How does an antibody grip a patch of β-strands where greasy side chains sit beside acids and backbone groups? It has to cover the nonpolar surface while replacing the hydrogen bonds that the polar groups make with water. That is the problem posed by this site on the Klebsiella pilus assembly protein PilZ.

Target sequence: MVQRRRDPRFRLRHEHEFFCHGRHKNGENYLFEIKDISDGGCALMTRSPNLKFLSHNAILKNAILALAEYGEITVDLVIKNVVMVTLDDNEKSDSYYQISCQFKFRHLDNKKRIEKVLLDLIMEAKRKKRV

Starting antibody Fv: VH: DVQLKQSGSSLVQPSQSLSVTCTVSGFSLSDSATHWVRQSPGKGLEWLGVILDDGEAYYNAAFISRLSITKDNSKSQVFFKMNSLQARDTAIYYCARGSHPDNPFTAPGYWGQGTSVTVSS VL: DIQVTQTPSSLSASLGGKVTITCKTSQDINRLLAWYQHKPGKGPRLLIHYAKLRRPGIPSRFSGSGSGRDYSFSISNLEPEDIATYYCLQFQKFLTFGGGTKLEIK

Backbone model:
Amino acid sequence: MVQRRRDPRFRLRHEHEFFCHGRHKNGENYLFEIKDISDGGCALMTRSPNLKFLSHNAILKNAILALAEYGEITVDLVIKNVVMVTLDDNEKSDSYYQISCQFKFRHLDNKKRIEKVLLDLIMEAKRKKRV
Amino acid sequence: DVQLKQSGSSLVQPSQSLSVTCTVSGFSLSDSATHWVRQSPGKGLEWLGVILDDGEAYYNAAFISRLSITKDNSKSQVFFKMNSLQARDTAIYYCARGSHPDNPFTAPGYWGQGTSVTVSS
Amino acid sequence: DIQVTQTPSSLSASLGGKVTITCKTSQDINRLLAWYQHKPGKGPRLLIHYAKLRRPGIPSRFSGSGSGRDYSFSISNLEPEDIATYYCLQFQKFLTFGGGTKLEIK
């Protein structure tokens, strides 16, 4: 029996406009941009994280992945890494935080929905290359 | 199917109290928050307050001294009471639920039909 | 408390035209902003949330943009059914509506 290798993370572009929205335990809302997504996780981007909620293996419960025309999917996110990415432009620095997450699904249907979205994104990208 | 149904229109005397009941279906009050919003000719839409899934309520500071929001999860009912009404409180009062029940502060996407309240004199 | 300033308070425009409404907030709300249409006799209708994401069934002639403290909403190809009052809503912390914009079509 041949096991399928999982695809790597799909890198999103600005036209996708996918976001992750949720609420920390202190009531503070967060909205992160989704930089890439795979079957098992995503990378998020923000300029103003509340780092005390983003320690290694912290869980963001009931996060909403707002995937534009693909709808919205609720997942728990397990934080794996937070890295500040700095872009130096002479004397003007620009920086953001990248947050690496694994999905934890409470419902198998949501796992299947993410897998379908990834397939559709891959197939759409292939069609654009042929044109 | 998500629905919020409100008690009917009221005519209220000045300095009296308003009570509105919002009965929900298609979702559970133990898993969601319910907002109250009014629309008046002078001020448009105003957020009045919210009751959370756990029963804790938060109020707009302008109304906190005369507003009470409670609920009965088993009856699927949310109760709105506002005291000391005056002419400026003439408005249509709405209950509303966020677009996602898992976060009480998502933008309200499901609304009751509204309760028209007229404060006489 | 987050203050929301919506401008203009009223607009008059021609059929087929384009209008733009703005909302400014007293602090960064990180695109946690929504746009509503409100017509007499009906409840408010959520058109756009997260600053620029249209709800299902909302025509593409409605659009939103912005970030931080500065947000805008536009309607292109104006139709008679677009006569309404439009509101922005911040939902970063509790809820605050803008003052509204009454749209008339001449």
């Amino acid at each position: 029996m041949v096991q399928r290798r999982r695809d790597p993370r799909f890198r999103l572009r600005h036209e996708h406009e996918f976001f992750c929205h949720g609420r920390h335990k202190n009531g503070e809302n967060y909205l992160f941009e989704i930089k890439d997504i795979s079957d098992g996780g995503c990378a998020l981007m923000t300029r103003s994280p509340n780092l005390k909620f983003l320690s290694h293996n912290a869980i963001l419960k009931n996060a909403i992945l707002a995937l534009a025309e693909y709808g919205e999917i609720t997942v728990d996110l397990v934080i794996k890494n937070v890295v500040m990415v700095t872009l130096d432009d002479n004397e003007k620095s620009d920086s953001y935080y990248q947050i690496s997450c694994q999905f934890k699904f409470r419902h198998l249907d949501n796992k299947k929905r993410i897998e379908k979205v990834l397939l559709d994104l891959i197939m759409e990208a292939k069609r654009k290359k042929r044109v | 199917d998500v629905q919020l149904k409100q008690s009917g229109s009221s005519l209220v005397q000045p300095s009296q109290s308003l009570s509105v009941t919002c009965t929900v279906s298609g979702f559970s009050l133990s898993d969601s928050a319910t907002h109250w919003v009014r629309q008046s000719p002078g001020k448009g839409l105003e957020w009045l307050g919210v009751i959370l899934d756990d029963g804790e309520a938060y109020y707009n500071a302008a109304f906190i001294s005369r507003l009470s929001i409670t609920k009965d999860n088993s009856k699927s009912q949310v109760f709105f009471k506002m005291n000391s009404l005056q002419a400026r409180d003439t408005a249509i009062y709405y209950c509303a639920r966020g677009s996602h029940p898992d976060n009480p502060f998502t933008a309200p996407g499901y609304w009751g039909q509204g309760t028209s309240v007229t404060v006489s004199s | 408390d987050i203050q929301v300033t919506q401008t203009p308070s009223s607009l008059s425009a021609s059929l087929g035209g384009k209008v733009t409404i703005t909302c400014k907030t007293s602090q960064d709300i990180n695109r946690l902003l929504a746009w509503y249409q409100h017509k007499p006799g009906k409840g408010p209708r959520l058109l756009i949330h997260y600053a620029k994401l249209r709800r299902p069934g909302i025509p593409s002639r409605f659009s939103g943009s912005g970030s931080g403290r500065d947000y805008s909403f536009s309607i292109s190809n104006l139709e008679p059914e677009d006569i309404a009052t439009y509101y922005c809503l911040q939902f970063q912390k509790f809820l605050t509506f803008g003052g509204g914009t009454k749209l008339e079509i001449k």

All structures and binding outcomes here are computed, not measured. Antibody residues are marked HC (heavy chain) or LC (light chain), and unmarked residues belong to PilZ. Numbering runs sequentially along each chain.

## Round 1: HC 106

HC Thr106, in CDR-H3, only grazes the target's His21 and Ile64. What does HC p.Thr106Leu do to binding?

Prediction: An improvement, making this the current lead.

The leucine packs against His21, and its larger nonpolar surface probably fills the space better. Asn29 gains contacts with both chains, while Glu72 loses its links to LC His49 and LC Arg55.

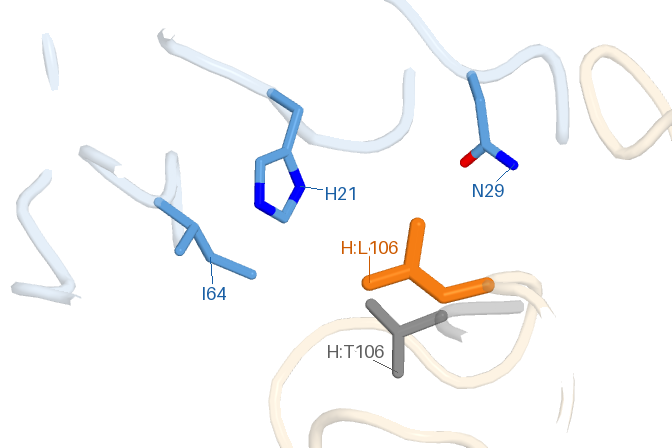
HC p.Thr106Leu near His21, Asn29 and Ile64, with the old side chain gray, the new one orange and target residues blue. Throughout, dashed lines are the polar contacts of just the one model drawn; the discussion ignores those that don't recur across predictions.

## Round 2: HC 100 and 102

In the same loop, HC His100 rests on Ile64 and hydrogen-bonds to Glu72, while HC Asp102 touches and hydrogen-bonds to Thr74. Is HC p.His100Glu with HC p.Asp102Gly enhancing, neutral or detrimental?

Prediction: Strongly detrimental.

No reliable bound structure emerges, and this pair alone cannot assign blame.

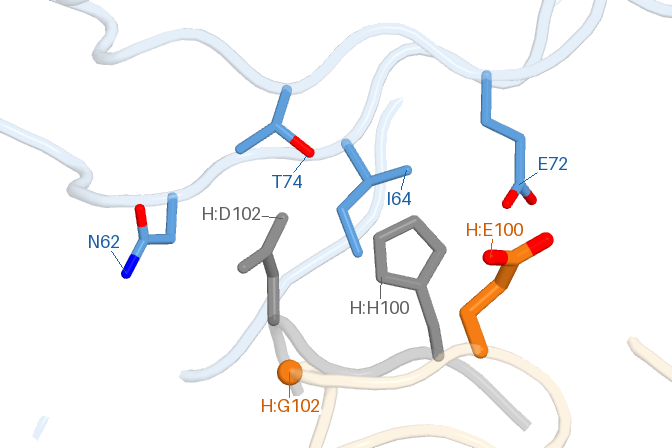
HC p.His100Glu and p.Asp102Gly laid onto the earlier pose, near Ile64, Glu72 and Thr74.

## Round 3: HC 100, 102 and 103

Nearby, HC Asn103 hydrogen-bonds to Asn29. Does combining HC p.Asn103Gln, p.His100Glu and p.Asp102Gly give tighter binding than the current lead?

Prediction: No, much weaker.

The longer amide does not rescue the pair, and the antibody's placement is again uncertain.

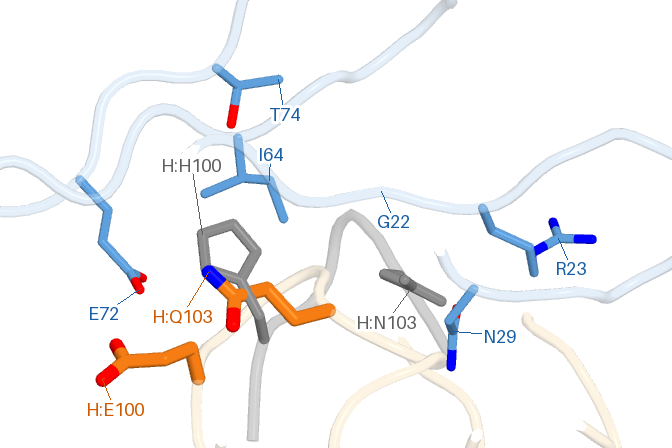
HC p.Asn103Gln and p.His100Glu laid onto the earlier pose, near Asn29, Ile64 and Glu72.

## Round 4: HC 102

What should we expect from HC p.Asp102Gly alone, which removes the side chain bonded to Thr74?

Prediction: Binding is likely to be badly impaired.

There is no dependable pose to inspect. In this lead, the lost hydrogen bond or glycine's flexibility may unsettle the loop.

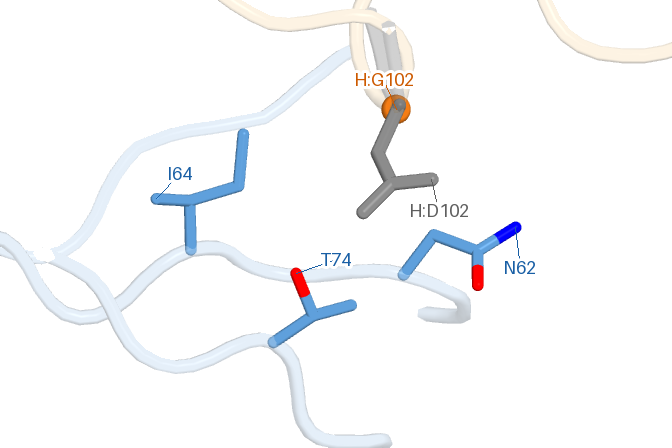
HC p.Asp102Gly beside Asn62, Ile64 and Thr74.

## Round 5: HC 100

HC p.His100Glu alone replaces the ring that meets Ile64 and Glu72. Is it an improvement or a regression?

Prediction: A large regression.

With no trustworthy structure, we can only infer that the loop, as arranged in this lead, copes poorly with an acid in place of that ring.

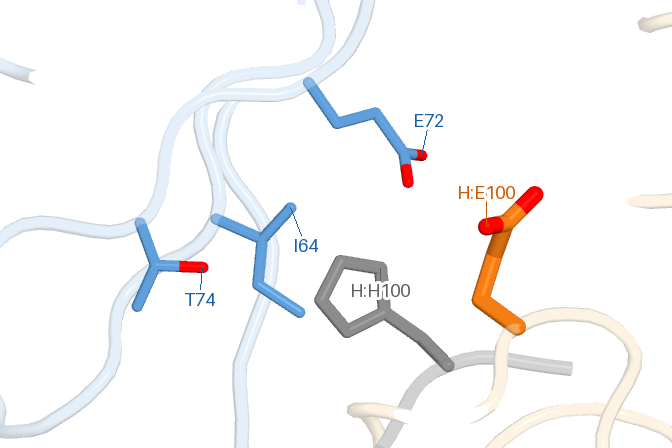
HC p.His100Glu laid onto the earlier pose, near Ile64, Glu72 and Thr74.

## Round 6: HC 100 and 103

HC p.His100Glu and p.Asn103Gln alter the partners of Ile64, Glu72 and Asn29 while retaining HC Asp102. What happens to binding?

Prediction: A large reduction.

The complex is poorly defined. Since the glutamate alone does similar damage, this says little about the glutamine.

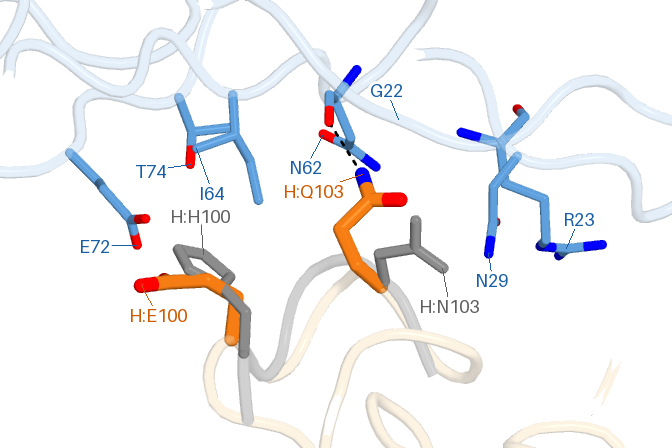
HC p.Asn103Gln and p.His100Glu near Asn29, Ile64 and Glu72.

## Round 7: HC 103 and LC 92

HC Asn103 and the backbone of LC Gln92, in CDR-L3, both hydrogen-bond to Asn29. Does HC p.Asn103Gln with LC p.Gln92Asn enhance affinity, preserve it or harm it?

Prediction: It harms affinity severely.

Each amide changes length by just one carbon, yet no convincing pose remains to explain why.

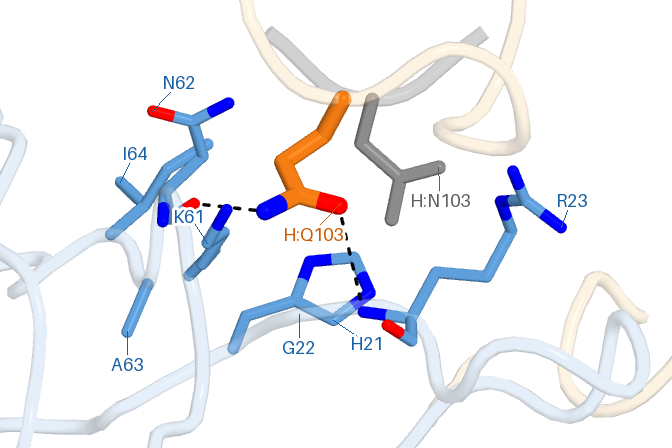
HC p.Asn103Gln near Gly22, Arg23, Asn62 and Ile64.

## Round 8: HC 103 and CDR-L1

LC Asn30 hydrogen-bonds to the backbone of target Leu31. LC Arg31 lies against Phe19 and Leu31 and forms a salt bridge with Glu33. Do LC p.Asn30Thr and p.Arg31Thr, plus HC p.Asn103Val at the Asn29 contact, tighten binding?

Prediction: No, they weaken it greatly.

The binding mode is unresolved. Losing several polar contacts together is a plausible cause.

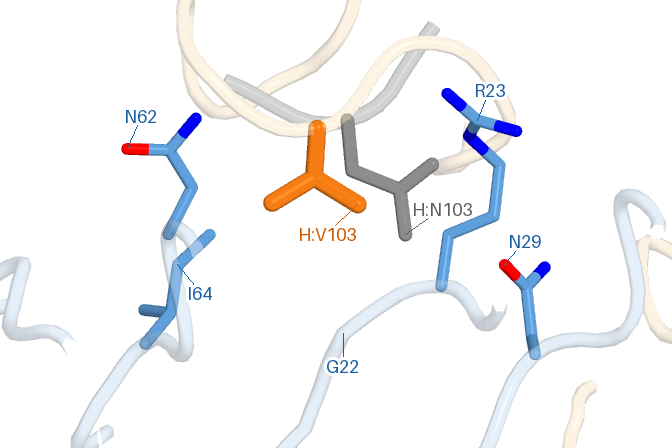
HC p.Asn103Val near Arg23, Asn29 and Ile64.

## Round 9: HC 31, LC 31 and LC 92

HC Asp31, in CDR-H1, has no lasting target contact. LC Arg31 meets Phe19, Leu31 and Glu33, and LC Gln92 pairs backbones with Asn29. What should we expect from HC p.Asp31Glu with LC p.Arg31Ile and LC p.Gln92Asn?

Prediction: Likely improved binding. All three enter the current lead.

LC Ile31 keeps the nonpolar packing without the salt bridge, and LC Asn92 bonds to Asn29 through both backbone and side chain. Either could help, but neither is tested alone. The pose also shifts: HC Asn103 and HC Leu106 settle onto Ile64, and HC Asp102 trades its Thr74 hydrogen bond for a backbone bond to Asn62.

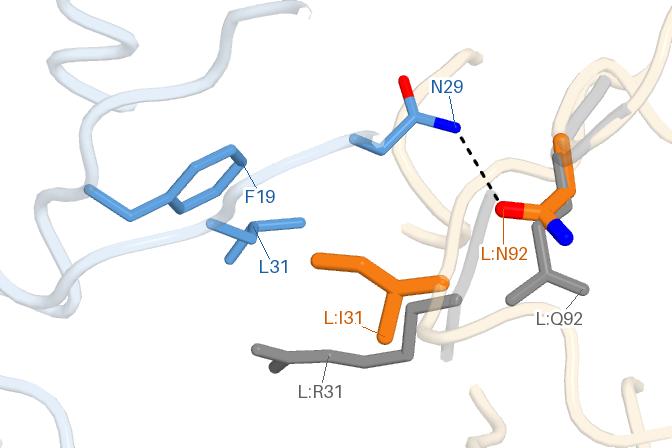
LC p.Arg31Ile and p.Gln92Asn near Phe19, Asn29 and Leu31, with the old binder laid onto the new pose.

## Round 10: HC 102

HC Asp102 now leans on Asn62 and Thr74. Is HC p.Asp102Ser a step forward or back?

Prediction: A step back.

Serine hardly reaches either residue and the backbone bond to Asn62 disappears, apparently with nothing to compensate.

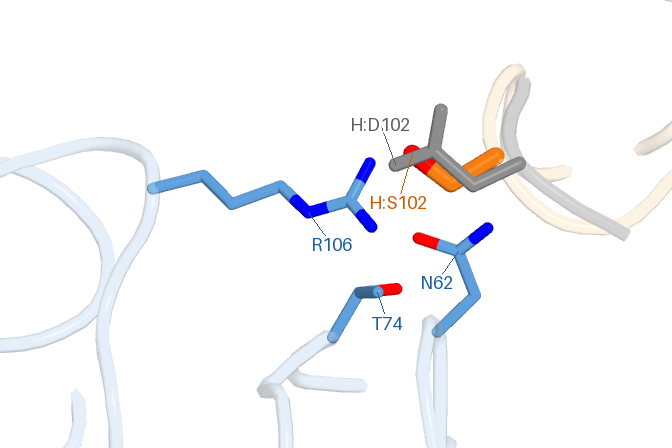
HC p.Asp102Ser near target Asn62, Thr74 and Arg106.

## Round 11: HC 102, LC 50 and LC 92

LC Tyr50, in CDR-L2, covers Phe19 and His21 and hydrogen-bonds to the latter. HC Asp102 touches Asn62 and Thr74, and LC Asn92 holds Asn29. What comes of HC p.Asp102Glu with LC p.Tyr50Phe and LC p.Asn92Ser?

Prediction: A reduction in binding.

In a shifted pose, HC Glu102 hydrogen-bonds to Thr74. However, LC Phe50 retains only its His21 packing, and LC Ser92 only a backbone bond to Asn29. Those losses may outweigh the gains.

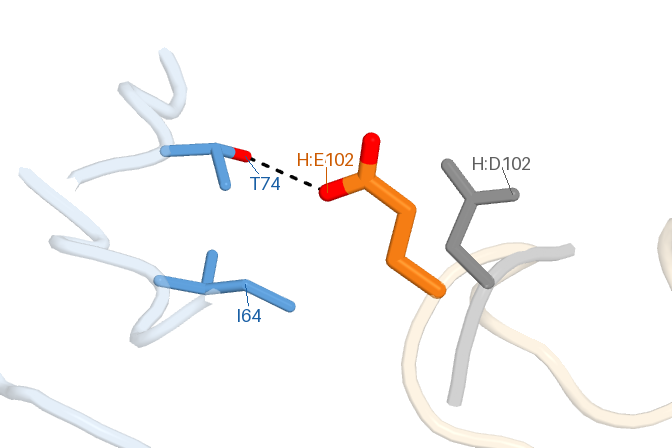
HC p.Asp102Glu near Ile64 and Thr74, with the old binder laid onto the new pose.

## Round 12: HC 102 and 103

HC Asp102 contacts Asn62 and Thr74, while HC Asn103 rests on Ile64. Is HC p.Asp102Gly with HC p.Asn103Gln enhancing, neutral or detrimental?

Prediction: Strongly enhancing. This becomes the current lead.

HC Gln103 packs against Gly22, Asn62 and Ile64 and hydrogen-bonds to the backbones of Arg23, Lys61 and Asn62. HC Gly102 scarcely meets the target, but may let the loop bend to seat that longer amide. HC His100 also regains Ile64 and its bond to Glu72.

Both mutations appear in earlier losing variants, so the benefit probably depends on their pairing, the round 9 background or both.

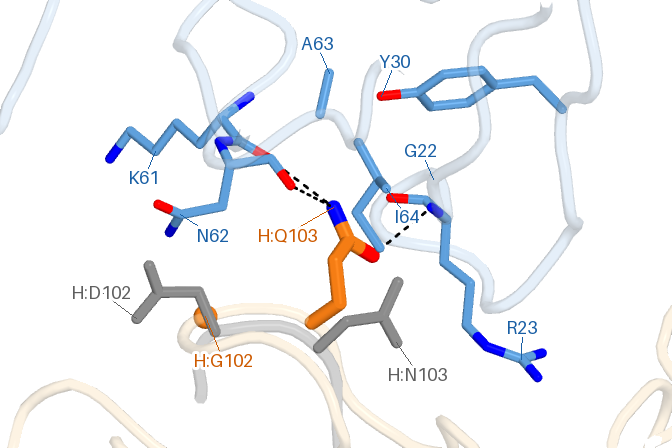
HC p.Asn103Gln and p.Asp102Gly near Gly22, Arg23, Lys61, Asn62 and Ile64.

## Round 13: HC 102 and LC 50

HC Gly102 brushes Asn62, and LC Tyr50 engages Phe19 and His21. Does HC p.Gly102Leu with LC p.Tyr50Phe bind more tightly than the current lead?

Prediction: No, far less tightly.

No credible pose is found. Leucine may restrict the loop, and phenylalanine lacks the hydroxyl that bonds to His21, but their effects cannot be separated.

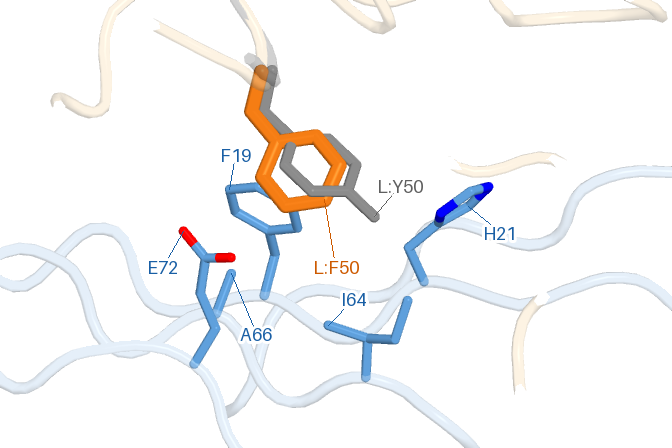
LC p.Tyr50Phe laid onto the earlier pose, near Phe19, His21 and Ala66.

## Round 14: LC 55

LC Arg55, in CDR-L2, forms a salt bridge with Glu72. How should LC p.Arg55Tyr fare?

Prediction: Likely comparable binding, so the current lead stays.

Tyrosine makes no persistent contact. The bridge seems dispensable, perhaps because HC His100 and LC His49 also engage Glu72.

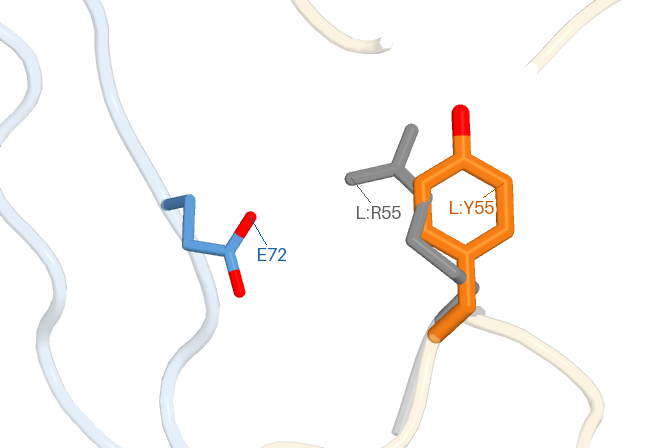
LC p.Arg55Tyr beside Glu72.

## Round 15: LC 52

In the same loop, LC Lys52 forms a salt bridge with Glu17. Is LC p.Lys52Gln an improvement or a regression?

Prediction: A large regression.

Glutamine only skims Glu17 and Phe19, and LC His49 stops packing against Glu72. A neutral amide probably cannot replace the antibody's only charged partner for Glu17.

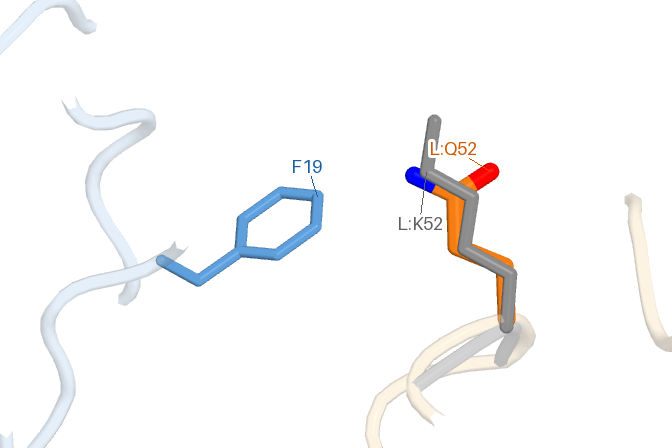
LC p.Lys52Gln near Phe19, with the old binder laid onto the new pose.

## Round 16: HC 100

HC His100 touches Ile64 and Glu72 and hydrogen-bonds to the latter. What does HC p.His100Glu do to binding in the current lead?

Prediction: No meaningful shift, and histidine stays.

Glutamate keeps the packing and finds a hydrogen bond to Thr74, which may offset repulsion from Glu72. The contrast with round 5 suggests that the remodelled interface accommodates what the earlier one could not.

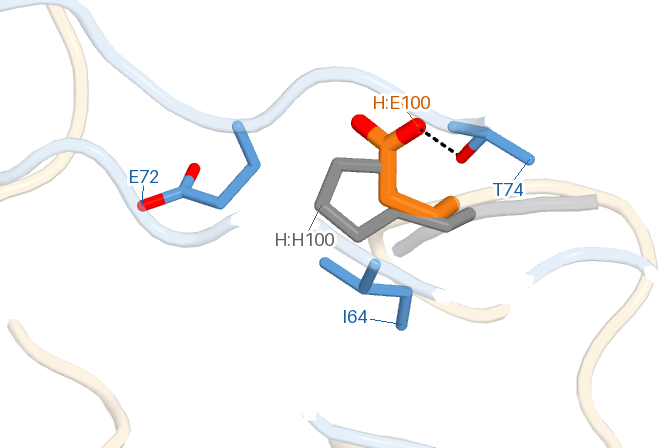
HC p.His100Glu near Ile64, Glu72 and Thr74.

## What PilZ wants from a binder

The best design comes from round 12 and is predicted to bind far better than the start, with a confidently modelled interface. It carries HC p.Asp31Glu, p.Asp102Gly, p.Asn103Gln and p.Thr106Leu, plus LC p.Arg31Ile and p.Gln92Asn.

Final sequence: VH: DVQLKQSGSSLVQPSQSLSVTCTVSGFSLSESATHWVRQSPGKGLEWLGVILDDGEAYYNAAFISRLSITKDNSKSQVFFKMNSLQARDTAIYYCARGSHPGQPFLAPGYWGQGTSVTVSS VL: DIQVTQTPSSLSASLGGKVTITCKTSQDINILLAWYQHKPGKGPRLLIHYAKLRRPGIPSRFSGSGSGRDYSFSISNLEPEDIATYYCLQFNKFLTFGGGTKLEIK

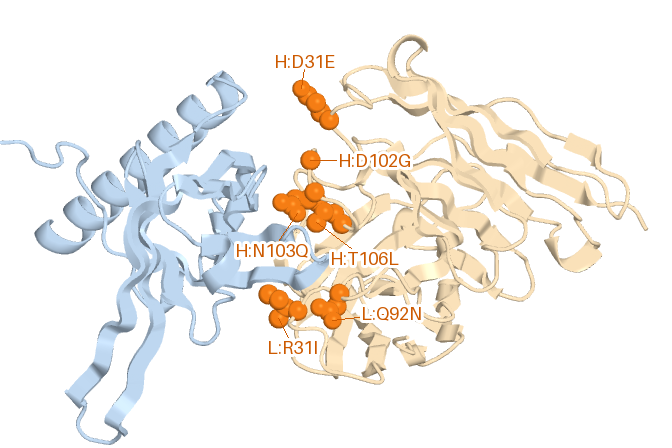
The final complex, with PilZ pale blue, the antibody pale orange and side chains that differ from the start as orange spheres.

The predictions favor nonpolar cover combined with well-placed hydrogen bonds. In CDR-H3, that means leucine at HC 106 against Ile64, and glycine at HC 102 paired with a glutamine at HC 103 that reaches the target backbone. HC Pro104 and HC Phe105 hold Arg23, though neither is varied here.

On the light chain, the clearest preference is a positive charge at LC 52, facing Glu17. The favored design also places nonpolar LC Ile31 over Phe19 and Leu31, the LC Tyr50 hydroxyl on His21 and the short LC Asn92 amide on Asn29, although these are tested only in combinations.

LC 55 and HC 100 each tolerate a substitution in the final design. The predictions argue against neutralizing LC Lys52, against combining bulk at HC 102 with loss of the LC Tyr50 hydroxyl, and against assuming that a CDR-H3 mutation behaves the same once its neighbors change.